Scientist: The target is pyridoxamine 5'-phosphate oxidase.

Its sequence is MPLARETEMTREETDAFLGENETGVLSLAEGDDPYAAPVSYGYDAGRASFYFRLVSTPESEKRRFLDANTSARFVVYGDDDKGAYRSVVAEGTLNETDPSELSVEQIEQYGDAERPLFEIWGEPKEDLDIRLYEFETTNLTGRRTEVDRDA

The starting minibinder is GRKRRHIRFIFELAEYNIDQFVAGGVGKATLEDIQGLIRRMSTLLPALIEVLNSDLPDDDDLN

Computed backbone of the complex, before any changes:
Amino acid sequence: MPLARETEMTREETDAFLGENETGVLSLAEGDDPYAAPVSYGYDAGRASFYFRLVSTPESEKRRFLDANTSARFVVYGDDDKGAYRSVVAEGTLNETDPSELSVEQIEQYGDAERPLFEIWGEPKEDLDIRLYEFETTNLTGRRTEVDRDA
Amino acid sequence: GRKRRHIRFIFELAEYNIDQFVAGGVGKATLEDIQGLIRRMSTLLPALIEVLNSDLPDDDDLN
Repeated sequence: MPLARETEMTREETDAFLGENETGVLSLAEGDDPYAAPVSYGYDAGRASFYFRLVSTPESEKRRFLDANTSARFVVYGDDDKGAYRSVVAEGTLNETDPSELSVEQIEQYGDAERPLFEIWGEPKEDLDIRLYEFETTNLTGRRTEVDRDA
Repeated sequence: GRKRRHIRFIFELAEYNIDQFVAGGVGKATLEDIQGLIRRMSTLLPALIEVLNSDLPDDDDLN
């Protein structure tokens, strides 16, 4: 059996990993009904917070889940050049931010998130709303898994 | 690059604020409405200046 070694990343390693990545999976729920969607994010290490630019229509499933509950989980994962796998699971709450009332700091925080190009390419502009969310984390766990190849 | 992403977002915010103001009816706008628009737009130029002067990468890499 290959020797897979999983270790918990330090906060510094976790912050670096989150800064190197661009997308993750946002997990929401309405009661027992789960929902997950890939989203682009900005990350502010000093606040331990994620910033999402979400686009949806009023009738979308995403909108229903966002309106139902502010509790969420967010998962970022990837590998490095050496074949190790890294992941971060964040737990916390979503807070909507008014796009007309942004500070310079908030513009920078949301500016790291990419537009959801897929939705924009397929939808008329008048059906697209900017929805800005700050995800304030209550728990942030990074893990790194190394796999020895026939060592 | 990341500079371009931030610049695009700032212009999208400018468009959003103008569209909200226009939706309220330009001919009905009070002086207070106009002052409110100016206040909401006032962060965009400083934010743009900070992006242009920043160390953010300006290449075509997606991050």

Colleague: All structures, and every verdict on whether binding rises, falls or holds, are computed rather than measured.

Scientist: What happens with tyrosine in place of Asn17, which sits in the binder's first helix against the target's Ser100?

Colleague: That variant is a better predicted binder and becomes the working design. Tyr17 rests on the target's Pro99 and hydrogen-bonds to its backbone, so the longer side chain probably helps by reaching further along this loop. Meanwhile, binder Thr43 trades a hydrogen bond to the backbone of target Leu102 for contact with neighbouring Ser103.

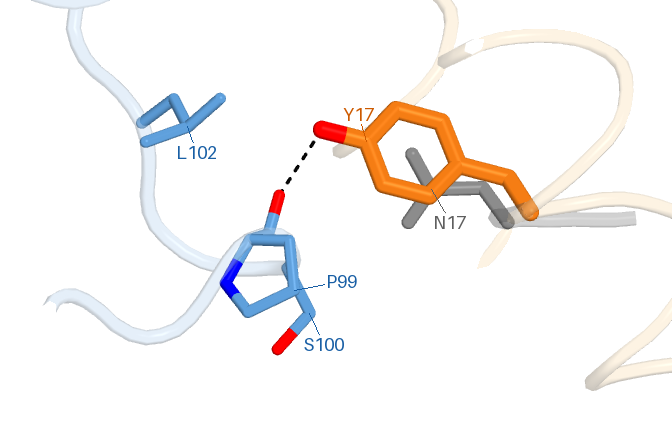
Tyrosine (orange) in place of binder Asn17 (gray), with target Pro99, Ser100 and Leu102 in blue. Dashes in these pictures mark polar contacts in a single prediction; the discussion ignores those that don't recur across predictions.

Scientist: In the binder's second helix, Pro46 only grazes the target's Val104. What about glutamate in place of Pro46?

Colleague: It is superior by the score, so the substitution is carried forward. Glu46 makes fuller contact with that valine. This may explain the gain, as may removing a proline, which tends to strain a helix.

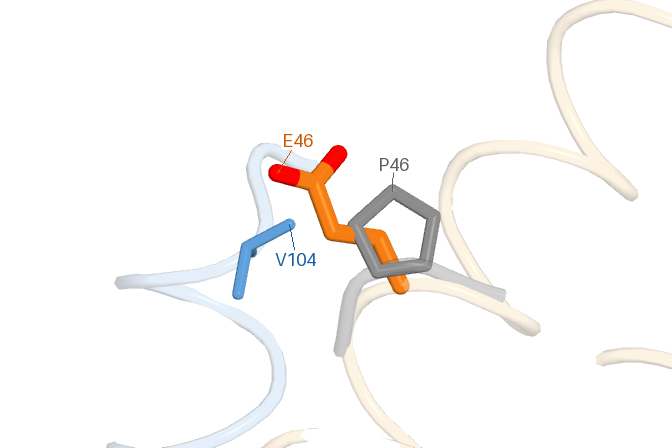
Glutamate in place of binder Pro46, with target Val104.

Scientist: And phenylalanine in place of Tyr16, a first-helix residue lying against the target's Pro99 and Ile130?

Colleague: The two are comparable predicted binders, and Tyr16 stays. Phenylalanine keeps the proline contact and loses the isoleucine, while binder Gln20 gains a hydrogen bond to target Ser100. Either the hydroxyl matters little or these changes offset each other.

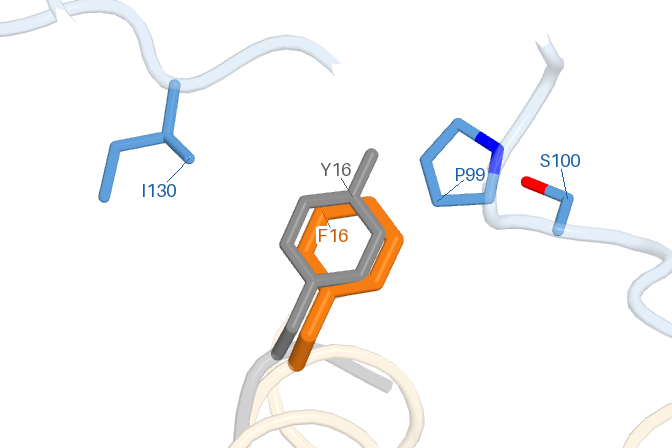
Phenylalanine in place of binder Tyr16, with target Pro99, Ser100 and Ile130.

Scientist: Arg5, in the binder's first helix, forms salt bridges with target Glu22 and Glu114, hydrogen-bonds to the Asp112 backbone and lies along Asp112, Ala113 and Glu114. How does methionine in place of Arg5 fare?

Colleague: It is about level by the score, so the arginine remains. Methionine retains only a contact with target Glu114, and binder His6 gains a hydrogen bond to the backbone of target Gly111. That bond may compensate, or the salt bridges may be worth less than they appear.

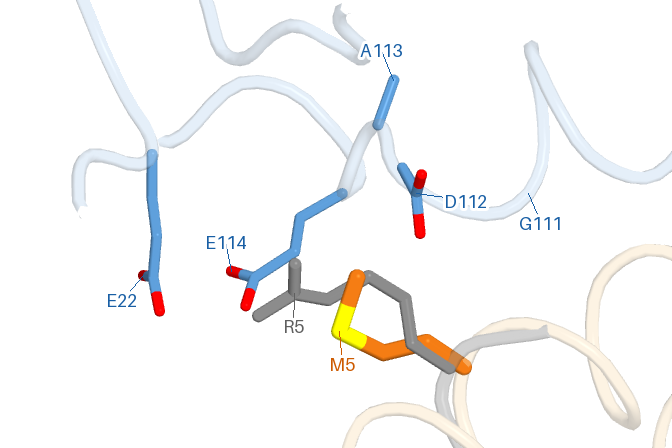
Methionine in place of binder Arg5, with target Glu22, Asp112, Ala113 and Glu114.

Scientist: Glu50, in the binder's second helix, sits near another negative charge, the target's Glu108. What does isoleucine in place of Glu50 do?

Colleague: It gives neither a better nor a poorer predicted binder and is not adopted. Isoleucine only brushes target Val104 and Glu108. Apparently, removing the like charge without adding a firm contact is not enough.

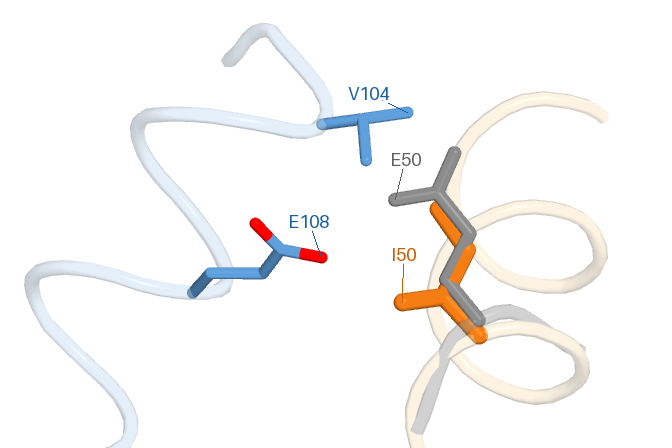
Isoleucine in place of binder Glu50, with target Val104 and Glu108.

Scientist: Back at the binder arginine that pairs with target Glu22 and Glu114, what about phenylalanine in place of Arg5?

Colleague: This is a poorer predicted binder, so Arg5 stays. Like methionine, phenylalanine touches only target Glu114, so the lost salt bridges alone cannot explain it. Perhaps a rigid ring adapts to this loop less readily than a flexible chain. The extra hydrogen bond from binder His6 is also absent here.

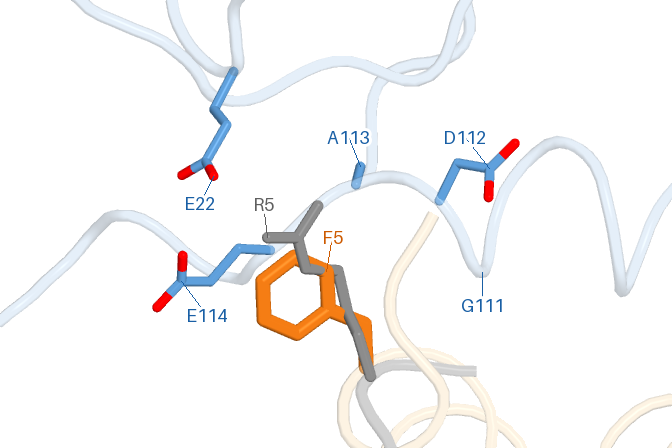
Phenylalanine in place of binder Arg5, with target Glu22, Asp112, Ala113 and Glu114.

Scientist: Thr43, in the binder's second helix, touches the target's Ser103. What comes of tyrosine in place of Thr43?

Colleague: By the score it is inferior, and threonine is retained. Tyrosine contacts target Val104 instead of Ser103. The large ring may sit less comfortably here, though that exchange of contacts does not establish a cause.

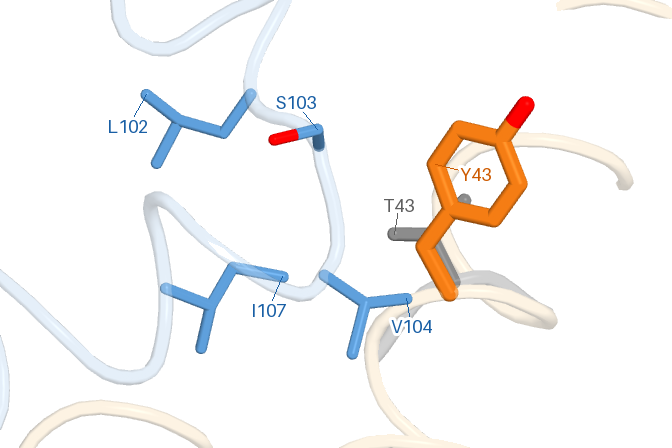
Tyrosine in place of binder Thr43, with target Leu102, Ser103, Val104 and Ile107.

Scientist: Phe9, in the binder's first helix, sits among target Arg53, Ile107, Tyr110 and Gly111. What about tyrosine in place of Phe9?

Colleague: The variant is a far poorer predicted binder and is dropped. Tyrosine touches the same residues, so the contacts do not explain the loss. Plausibly, the added hydroxyl crowds a snug site or is buried without a hydrogen-bond partner.

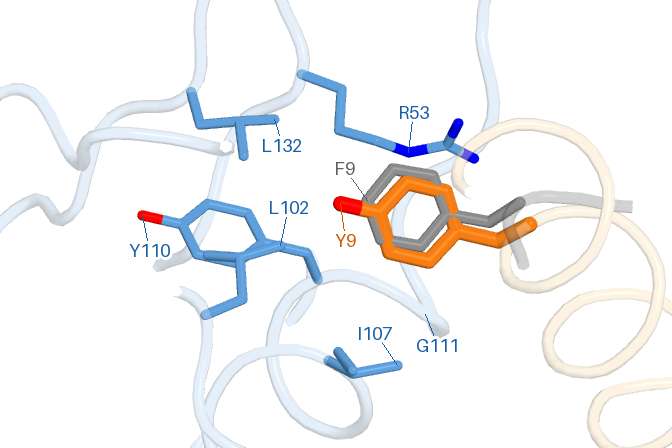
Tyrosine in place of binder Phe9, with target Arg53, Ile107, Tyr110 and Gly111.

Scientist: And methionine in place of Phe9, amid those same target residues?

Colleague: It is greatly inferior by the score, so Phe9 remains. Methionine holds on to target Tyr110 alone. Although hydrophobic, its thin, flexible chain probably cannot fill the space that the flat ring occupies.

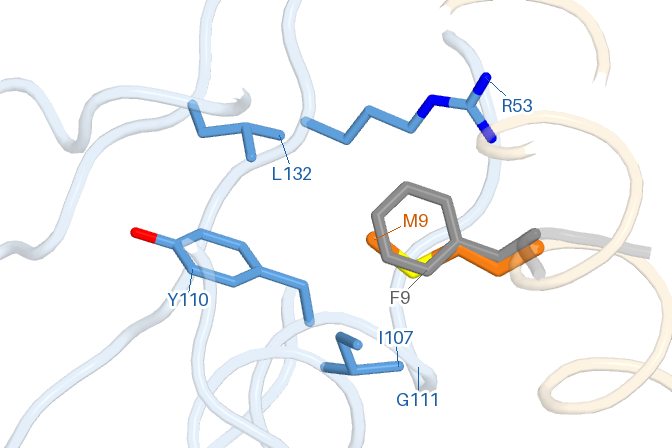
Methionine in place of binder Phe9, with target Arg53, Ile107, Tyr110 and Gly111.

Scientist: What about arginine in place of Glu50, the binder glutamate near the target's Glu108?

Colleague: That makes a better predicted binder, and Arg50 joins Tyr17 and Glu46 in the working design. It forms a salt bridge with target Glu108 and leans on Val104, although binder Tyr17 stops resting on target Pro99. Since isoleucine made little difference here, the benefit likely comes from the new attraction and contact more than from relieving repulsion.

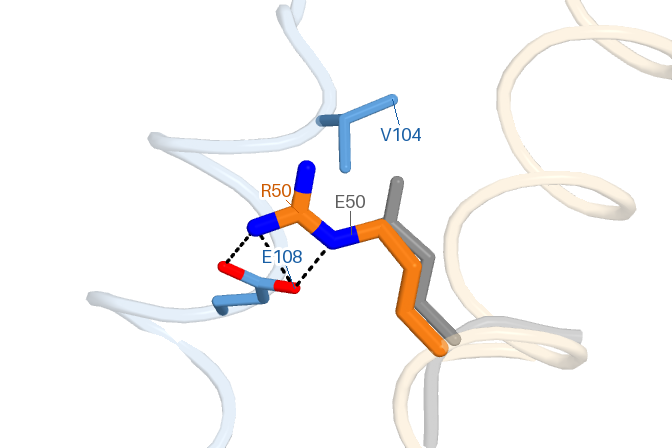
Arginine in place of binder Glu50, with target Val104 and Glu108.

Scientist: One helical turn away, binder Ala47 touches the target's Ile107. How does arginine in place of Ala47 do?

Colleague: It is inferior to the working design by the score, and alanine stays. Arginine reaches target Val104, Ile107 and Glu108, but forms no salt bridge. Binder Ile10 loses target Ile107, and binder Arg5 loses target Ala113, suggesting that the added bulk displaces the first helix.

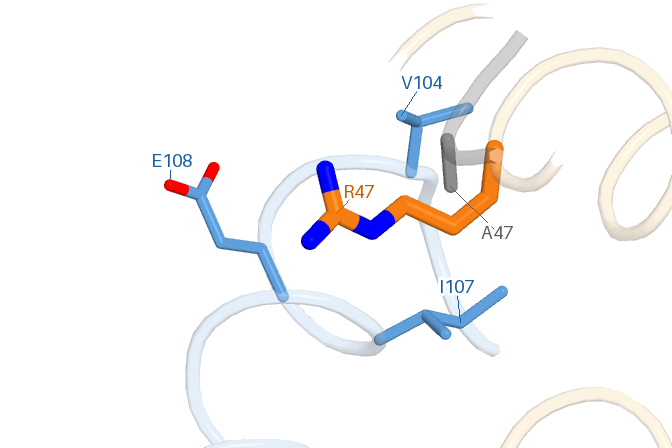
Arginine in place of binder Ala47, with target Val104, Ile107 and Glu108.

Scientist: Binder Thr43 now touches both Ser103 and Val104 of the target. What does tyrosine in place of Thr43 do in this setting?

Colleague: This time it is roughly equal by the score, and the working design is unchanged. Tyrosine keeps only the valine contact. Binder Leu44 takes over from Ile10 in touching target Ile107, and binder Arg40 loses its salt bridge with target Glu101. The effect of a substitution seems to depend on the surrounding sequence, though tyrosine helps in neither setting.

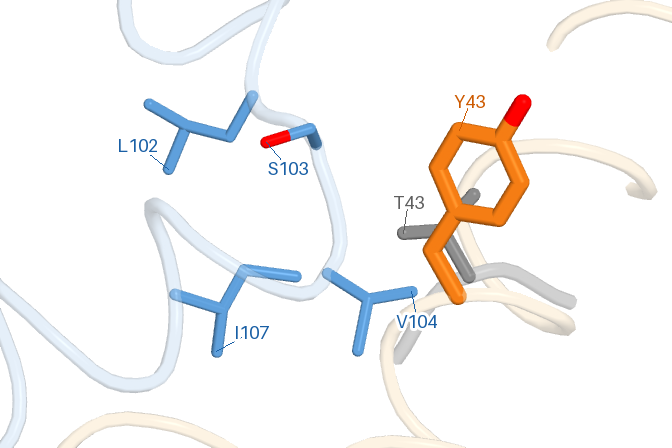
Tyrosine in place of binder Thr43, with target Leu102, Ser103, Val104 and Ile107.

Scientist: His6, in the binder's first helix, lies against target Glu108, Gly111 and Asp112, and hydrogen-bonds to that aspartate. What about phenylalanine in place of His6?

Colleague: A much poorer predicted binder results, so histidine is kept. Phenylalanine loses all contact with target Asp112, and binder Ile10 comes away from target Ile107. A somewhat larger, nonpolar ring probably fits badly against this acidic stretch of helix.

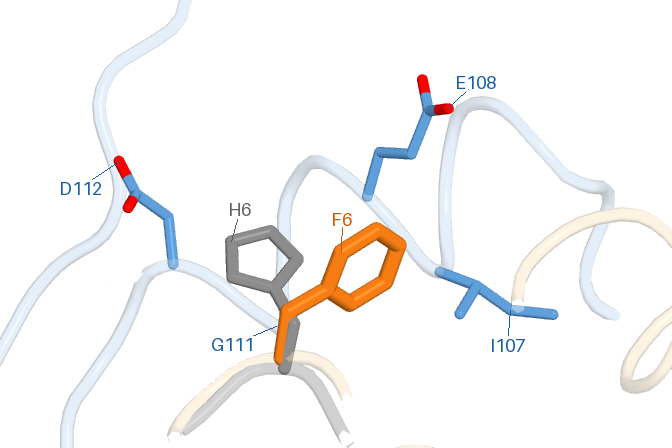
Phenylalanine in place of binder His6, with target Ile107, Glu108, Gly111 and Asp112.

Scientist: And methionine in place of Leu62, in a binder loop that has no lasting contact with the target?

Colleague: The score is essentially unmoved, and leucine stays. Methionine finds no stable partner either, which probably explains the indifference, even though binder Tyr17 settles back onto target Pro99.

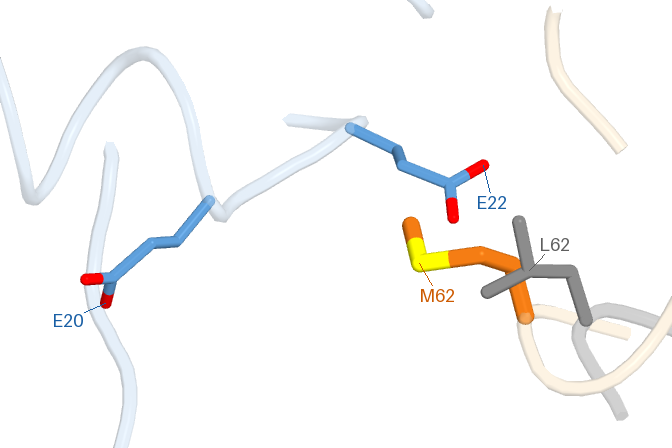
Methionine in place of binder Leu62, with target Glu20 and Glu22.

Scientist: Binder Tyr16 now touches just the target's Pro99. What happens with leucine in place of Tyr16?

Colleague: As a predicted binder it is on a par with the working design, which keeps its tyrosine. Leucine preserves the proline contact, and binder Gln20 again gains a hydrogen bond to target Ser100. Together with the phenylalanine variant, this suggests that several sizeable hydrophobic side chains can serve here.

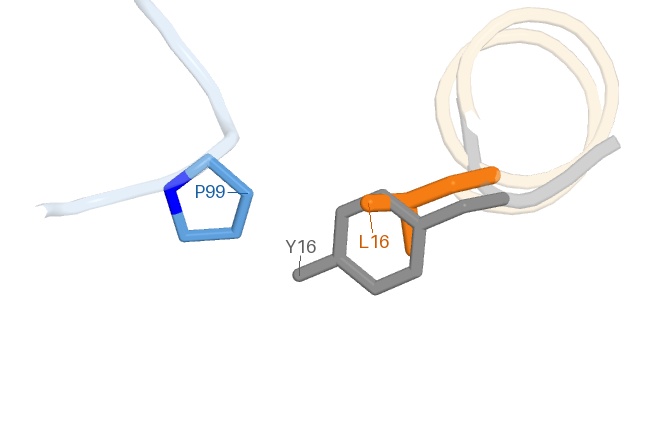
Leucine in place of binder Tyr16, with target Pro99.

Scientist: What about tryptophan in place of His6, the binder residue that touches target Glu108 and Gly111 and hydrogen-bonds to Asp112?

Colleague: By the score it is far inferior, and His6 remains. Tryptophan keeps those contacts, hydrogen bond included, and only binder Arg5's contact with target Ala113 disappears, which hardly accounts for so large a drop. With phenylalanine also disfavored, histidine's compact shape may matter more than the hydrogen bond alone.

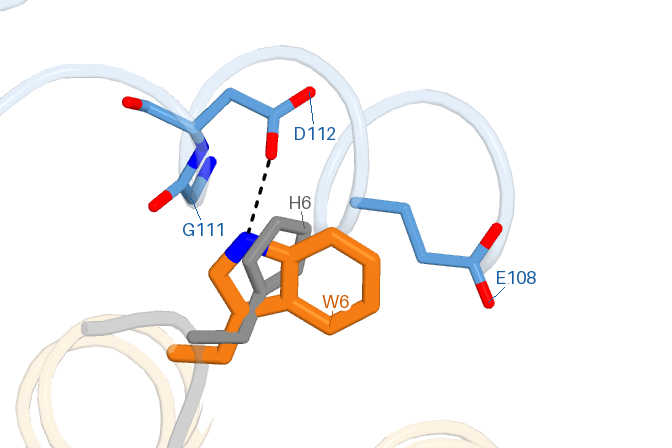
Tryptophan in place of binder His6, with target Glu108, Gly111 and Asp112.

Scientist: Arg40, in the binder's second helix, forms a salt bridge with target Glu101 and hydrogen-bonds to the Ser100 backbone. How does phenylalanine in place of Arg40 fare?

Colleague: It is a poorer predicted binder and is set aside. The ring rests on target Ser100 but can make neither polar interaction, and binder Tyr17 loses its hydrogen bond to the backbone of target Pro99. This part of the loop appears to prefer hydrogen-bond donors to a nonpolar surface.

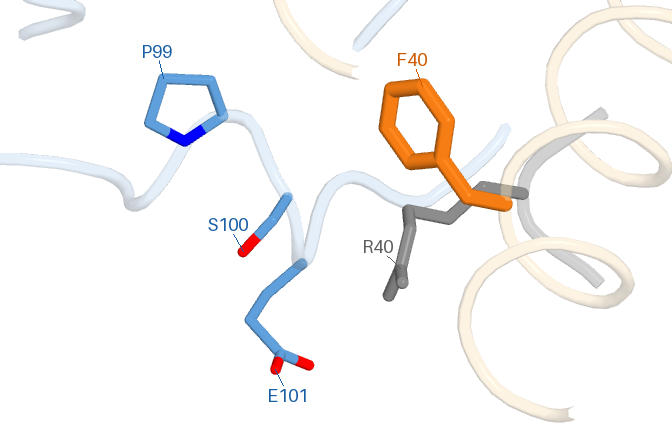
Phenylalanine in place of binder Arg40, with target Pro99, Ser100 and Glu101.

Scientist: Which design is best overall?

Colleague: The one with tyrosine in place of Asn17, glutamate in place of Pro46 and arginine in place of Glu50. It is a far better predicted binder than the starting design, and its interface is modelled with confidence.

Its sequence is GRKRRHIRFIFELAEYYIDQFVAGGVGKATLEDIQGLIRRMSTLLEALIRVLNSDLPDDDDLN

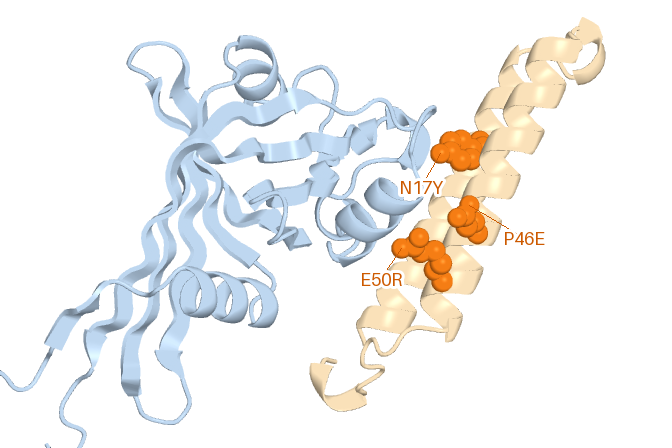
The whole final complex, with the target pale blue, the binder pale orange and the side chains that differ from the start as orange spheres.

Scientist: What does this target want from a binder?

Colleague: The predictions favor two closely fitted rings on the binder's first helix: Phe9 among target Arg53, Ile107, Tyr110 and Gly111, and the compact, polar His6 against target Asp112. Around them, binder Ile10 and Leu13 cover target Ile107, binder Arg2 pairs with target Asp112, and binder Glu12 pairs with target Arg53 and Arg115, though no variant tests those positions.

At the edges, the predictions favor hydrogen-bond donors, binder Tyr17 and Arg40, for the target loop from Pro99 to Glu101. On the second helix they favor glutamate over proline at binder position 46, beside target Val104, and a long, positive side chain at binder position 50, facing target Glu108. Binder position 16 accepts tyrosine, phenylalanine or leucine, and position 5 accepts flexible arginine or methionine.

They argue against a hydroxyl or a thin chain at binder position 9, larger rings at 6, phenylalanine at 5 or 40, and arginine at the small position 47, while tyrosine at 43 is neutral at best. Keeping or adding contacts does not appear to be enough unless the side chain's size and chemistry also suit the site.